# Nanobody recognition of an anti-sigma factor antagonist

The target was an anti-sigma factor antagonist from the PVC group of bacteria, possibly a single domain of it.

Target sequence: MKIEVRNESGVAIIKPDGRMDFNALSEFTGALNRSIQEGANKILIDFSSLEYMSSAGIRALMEGMKRLEPRHGVMAFCDLHPQIKELFEVVQLNKIFPIYSSEFEALDALMS

Starting nanobody, numbered sequentially rather than by an antibody scheme: EVQLVESGGGLVQAGGSLRLSCVASGITLENNIVAWYRQPPGNERDWVATILGDFAFYADSVKGRFTVSRDNAKNTLYLQMNSLEPEDTATYYCWDYDSNIWGQGTLVTVSS

Predicted structure:
């Protein structure tokens, strides 16, 4: 799995490319933790190239959010493929995380 | 082979309590996304509660009355249902996300 990290208008954007199975989890968790350690309070995860996510991947997202809470940070998502969107809905994670249809929409919301 | 078996359902008077159990085999529940759903008579399945590691989430209709928990040594998911109301009448199912396996369900009937 390839992970792109960039910063735009005070938002750290993390874009995983491929499958977030057990073997790829440490790479994603590492990128997320580094962004938080570097002071990011607004994190957008762009799922446009994410094909699969396991329970362990979901747990990593929850742990990242938990690290942001003391700093009043936010974690949001955009561009979910239908199968990933269904995953979030079936386990009701859409009540926990802001989810947007595009990077543009997400950045607009996070900058306000 | 993955199997989930629910038990503990029955007839109870309004205001009463029940504890449902879901015993898993072929998987280990400890780190999985595992959920309780219910299907009221003549209706679609509704989400009730999810356990994800140390996180627990509840539908608004059951928050404060229901508690989800897990016994890792017994590989068992529990749903403690307190202050039961007639609208809680349903077949209750457990579900494991990673395997996409449902149990067969256990019927709960709450009489007024």

Nothing was tested at the bench, and all structures and effects on binding are a model's predictions.

## I33P, L52D and F55Y

The first candidate combined I33P in CDR1 with L52D and F55Y in CDR2, and predicted affinity fell sharply. No reliable pose emerged. In the starting nanobody, Ile33 lay against the target's Ser55, Ile58 and Val91, with a backbone hydrogen bond to Ser55. Leu52 covered target Ile58 and Arg59, and Phe55 met target Met62 and Lys66. Proline lacks a backbone NH and aspartate is costly to bury, but no swap could be blamed individually.

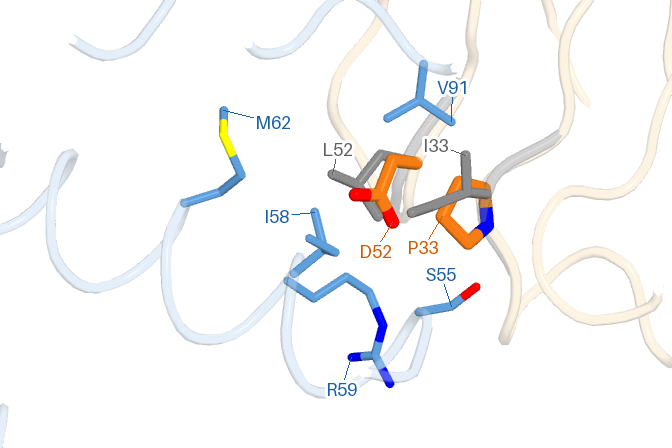
I33P and L52D laid onto the earlier pose near target Ser55, Ile58 and Arg59, with old side chains gray, new ones orange and target residues blue. These views use one predicted model apiece and draw its polar contacts as dashes; a bond that most other predictions lack is treated as absent in the text.

## G53D

The CDR2 swap G53D was expected to hurt. Where glycine had only grazed the target's Arg59, aspartate formed a salt bridge with it. However, the binder's Asn31 and Leu52 stopped packing against that arginine, and Leu52 also left target Ile58. The lost packing may have outweighed both the charge pair and the gains elsewhere.

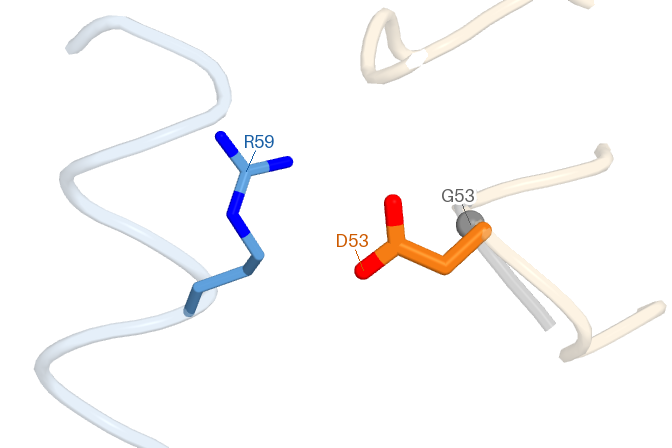
G53D beside target Arg59, with the old binder laid onto the new pose.

## F57L, Y97W and D98L

Together, F57L in CDR2 and Y97W and D98L in CDR3 were predicted to be severely damaging. The complex could not be modelled with confidence. Phe57 had rested on the target's Met62 and Ile96, while Tyr97 had hydrogen-bonded to the backbone of target Met53 and Asp98 to target Ser55. Leucine cannot reproduce the aspartate's bonds, though that was only one possible cause.

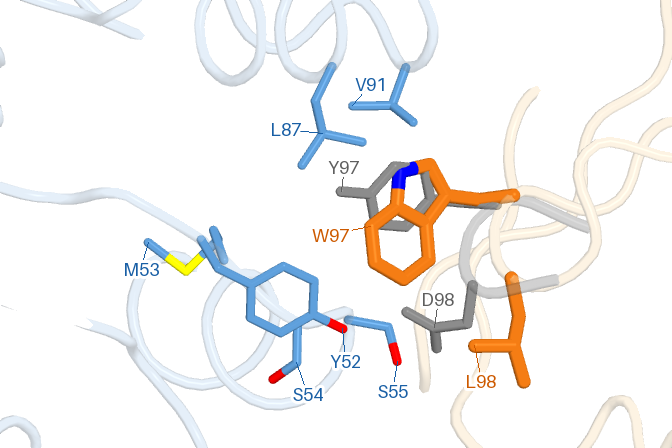
Y97W and D98L near target Met53, Ser54, Ser55 and Leu87.

## F57R

F57R came out behind in the prediction. The phenyl ring's contacts with target Met62 and Ile96 gave way to arginine packing on target Gln92, and the binder's Phe55 lost touch with target Lys66. Giving up nonpolar contact plausibly contributed.

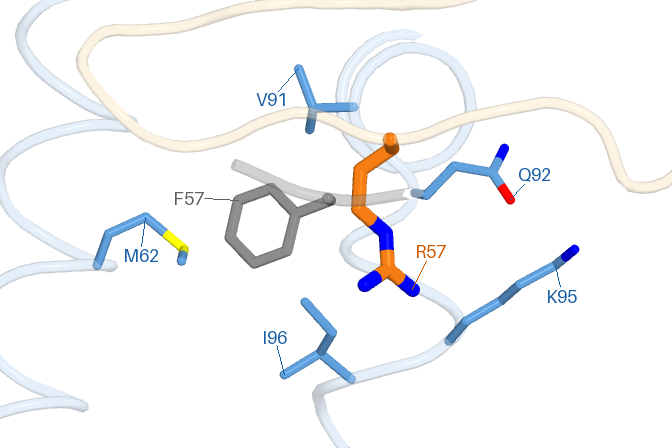
F57R near target Met62, Gln92 and Ile96.

## F55Y

With F55Y alone, predicted affinity rose. Tyrosine preserved the ring's packing against the target's Met62 and Lys66 and added a hydrogen bond to Lys66. A hydroxyl apparently suited this meeting of nonpolar and polar surface. The candidate became the working design.

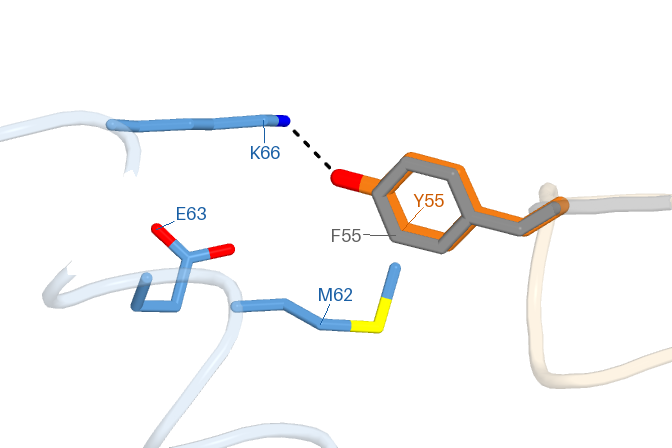
F55Y beside target Met62, Glu63 and Lys66, with the old binder laid onto the new pose.

## I33L, L52Q and Y97F

The combination of I33L, L52Q and Y97F fell far behind the working design in the prediction. Leu33 still touched the target's Ile58 and Val91 but lost the backbone bond to Ser55. Gln52 bonded to the backbone of target Ser55 while abandoning Ile58. Phe97, lacking a hydroxyl, lost the bond to target Met53 and shifted toward Ile58 and Val91. Any of these rearrangements could have been costly.

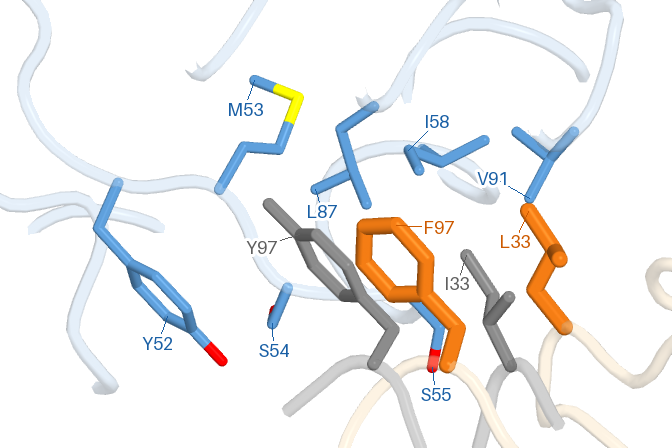
Y97F and I33L near target Met53, Ser55, Ile58 and Val91.

## F57R with Tyr55

In the tyrosine background, F57R was expected to hurt badly. The working design placed Phe57 against the target's Val91 and Gln92. Arginine hydrogen-bonded to Gln92 but left Val91, and the bonds from binder Tyr55 to target Lys66 and from the binder's Tyr58 backbone to Gln92 disappeared. The swap thus disturbed its neighbours as well.

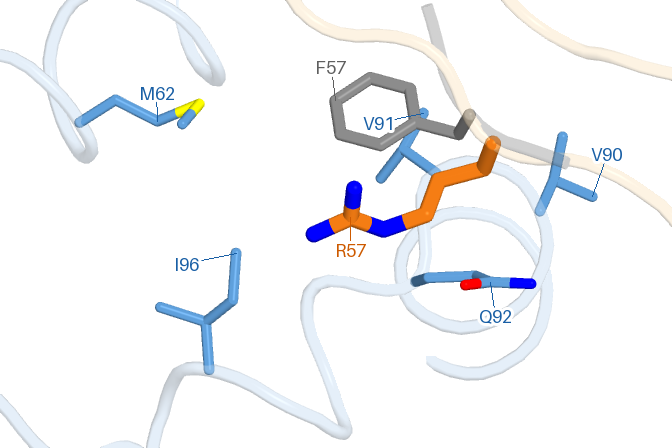
F57R near target Val91 and Gln92.

## I33L, Y55F and Y97I

Predicted affinity dropped with I33L, Y55F and Y97I. Leu33 kept the backbone bond to target Ser55 but packed only on Val91, and Phe55 held target Met62 without reaching Lys66. Ile97 retained target Leu87, losing the tyrosine's contacts along the loop from Tyr52 to Ser54. Every swap thinned the interface, so their shares could not be separated.

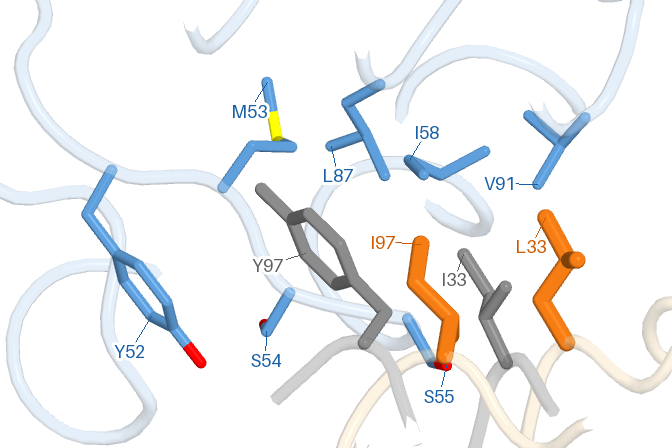
Y97I and I33L near target Tyr52, Met53, Ser55, Leu87 and Val91.

## F57T

F57T was predicted to be damaging. The short threonine touched target Gln92 but missed Val91, which the ring had covered. The bond between binder Tyr55 and target Lys66 was also lost.

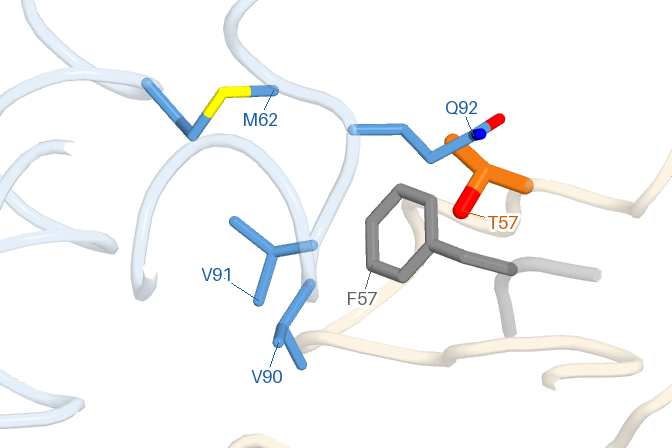
F57T near target Val91 and Gln92.

## G53D with Tyr55

Added to the working design, G53D again came out behind in the prediction. Glycine had no lasting contact, whereas aspartate packed and paired with the target's Arg59. Once more the binder's Leu52 lost that arginine, which suggested that the salt bridge came at the expense of useful packing.

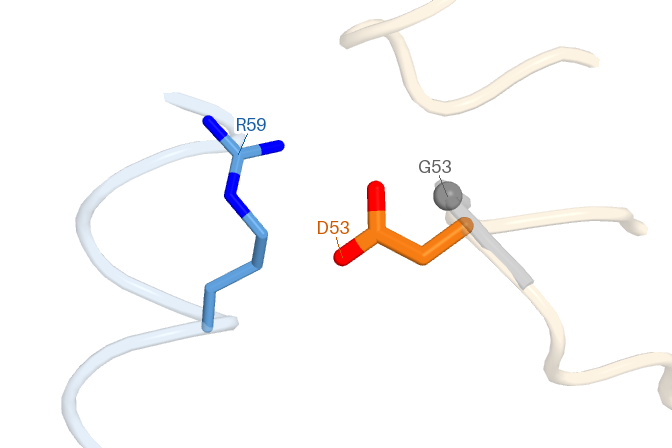
G53D beside target Arg59.

## F57Q

With F57Q, predicted affinity declined. Glutamine kept target Gln92 but not Val91, and the binder's Tyr58 lost its backbone bond to Gln92. New packing by binder Thr50 and Trp95 on target Val91 and Val90, respectively, apparently did not compensate.

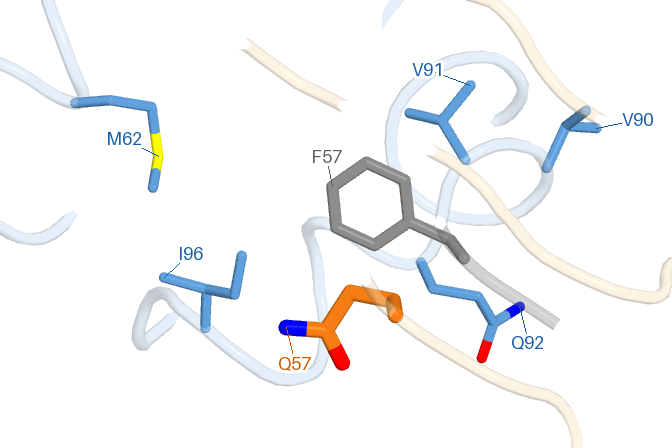
F57Q near target Val90, Val91 and Gln92.

## F57Y

F57Y was predicted to be highly damaging. The ring moved from target Val91 and Gln92 to Ile96, and the binder's Tyr55 and Tyr58 lost their bonds to target Lys66 and Gln92. Keeping an aromatic side chain was therefore not enough to preserve the arrangement.

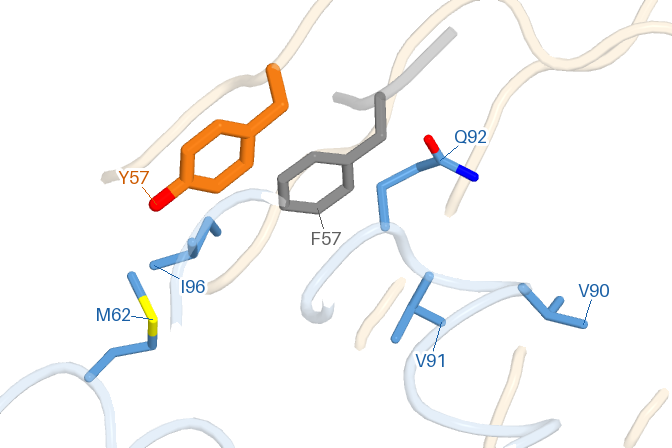
F57Y near target Val91, Gln92 and Ile96.

## N31G, F57R and S99A

This candidate joined N31G in CDR1, F57R in CDR2 and S99A in CDR3, and it came out ahead in the prediction. Gly31 kept the backbone bond to target Arg59 without the asparagine's packing. Arg57 touched only target Gln92, and binder position 99 had no steady contact before or after.

The notable change was at the binder's Tyr55, which gave up its bond to target Lys66, packed on Val91 and Ile96, and bonded to the Val91 backbone. It thereby covered the valine that Phe57 had left, which may explain why arginine was now acceptable. No single swap could be credited, and all three entered the working design.

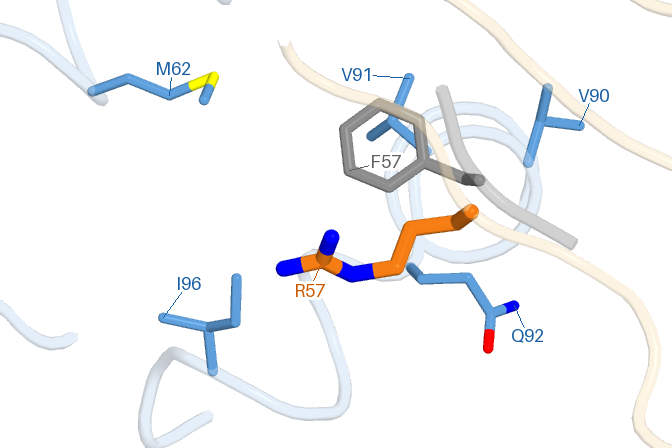
F57R near target Met62, Val91, Gln92 and Ile96.

## Y55H

Y55H sent predicted affinity steeply down. Tyrosine had spanned the target's Met62, Val91 and Ile96, whereas histidine made no lasting contact. Its smaller, more polar ring probably could neither fill this nonpolar patch nor reach the Val91 backbone.

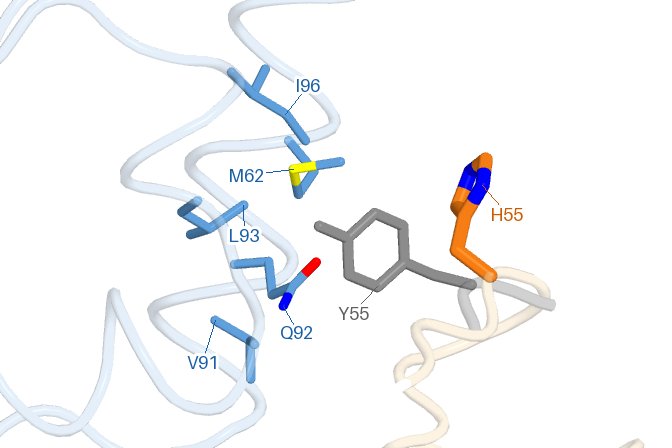
Y55H near target Met62, Val91 and Ile96.

## Y55R, R57W and D98N

The set Y55R, R57W and D98N was expected to hurt greatly. No dependable pose was obtained. The swaps replaced the ring on target Met62 with a charged chain, put a bulky indole where arginine had met target Gln92, and neutralized the partner of target Ser55. Their separate effects remained unknown.

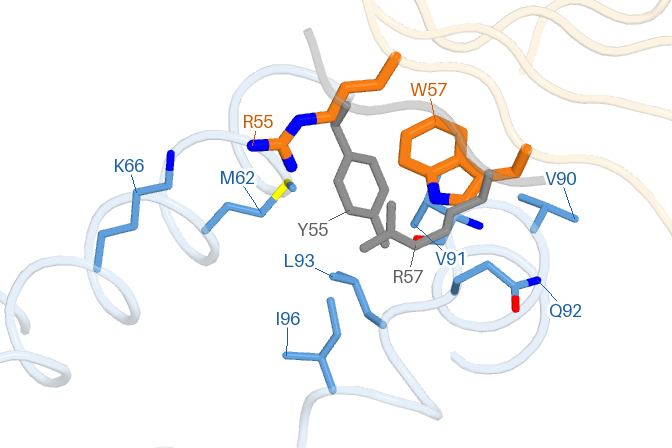
Y55R and R57W near target Met62, Val91, Gln92 and Ile96.

## Y55F

The reversion Y55F trailed the working design in the prediction. Phenylalanine held target Met62 but lost Ile96 and Val91, including the backbone bond. Since only the hydroxyl had been removed, that group likely helped to seat the ring.

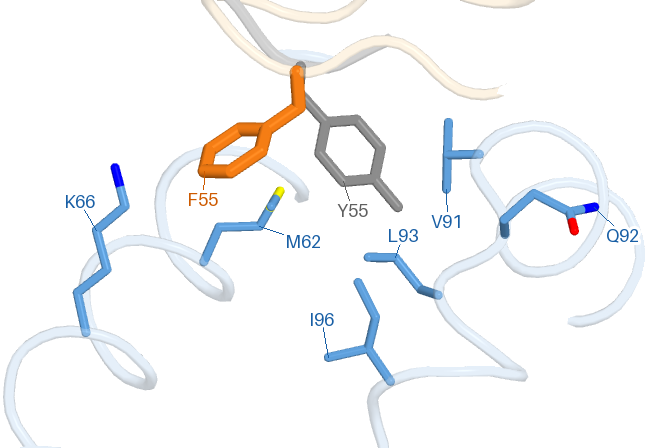
Y55F near target Met62, Val91 and Ile96.

## D98H

D98H was predicted to be very damaging, even alone. Aspartate had hydrogen-bonded to the side chain and backbone of target Ser55, and with histidine no credible pose was found. A compact carboxylate probably suited this helical serine in a way that an imidazole could not.

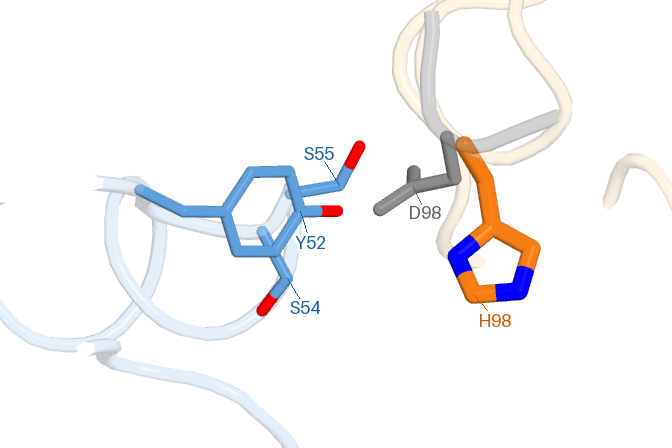
D98H laid onto the earlier pose near target Tyr52, Ser54 and Ser55.

## A56T

The CDR2 swap A56T was predicted to be advantageous. Neither residue steadily touched the target, so the contacts did not explain the gain. Threonine might have influenced the loop's shape between binder Tyr55 and Arg57. The swap was kept.

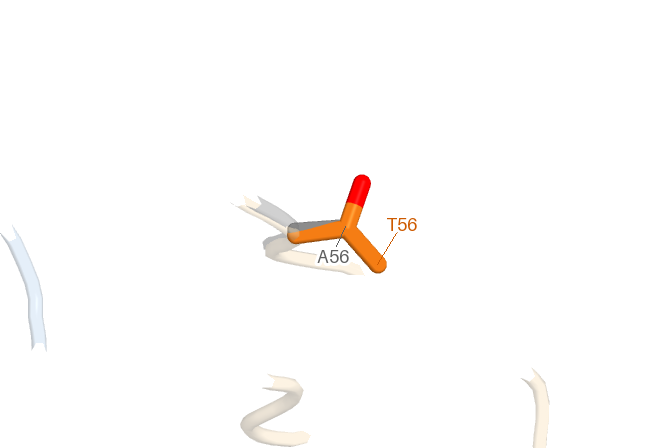
A56T, with no target residue close enough to be drawn.

## The resulting design

The best design carried N31G, F55Y, A56T, F57R and S99A. It came out far ahead of the start in the prediction, with a confidently modelled interface.

Final sequence: EVQLVESGGGLVQAGGSLRLSCVASGITLEGNIVAWYRQPPGNERDWVATILGDYTRYADSVKGRFTVSRDNAKNTLYLQMNSLEPEDTATYYCWDYDANIWGQGTLVTVSS

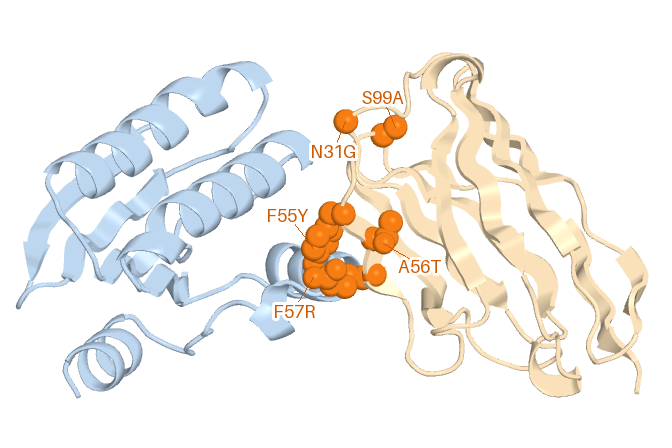
The whole final complex, with the target pale blue, the binder pale orange and side chains that differ from the start as orange spheres.

## What the target wants from a binder

The predictions favored tyrosine at binder position 55, with its ring on target Met62, Val91 and Ile96 and a hydrogen bond to the Val91 backbone. They also favored aspartate at binder position 98, bonded to target Ser55 and Tyr52. Replacing either was unfavorable in every candidate that did so.

Around these, the favored design kept Ile33 and Leu52 as aliphatic cover for target Ile58, and Tyr97 packed on target Leu87 and bonded to the Met53 backbone. These residues were changed only in combinations, so their individual importance was less certain. The binder's Thr50 and Trp95 met target Val90, and its backbone at position 31 held target Arg59.

Position 57 depended on context: phenylalanine beat every lone replacement, and arginine was favored only alongside N31G and S99A. Threonine was preferred to alanine at position 56. The predictions argued against histidine at 55 or 98, and against aspartate at 53, whose salt bridge to target Arg59 came with a loss of existing packing.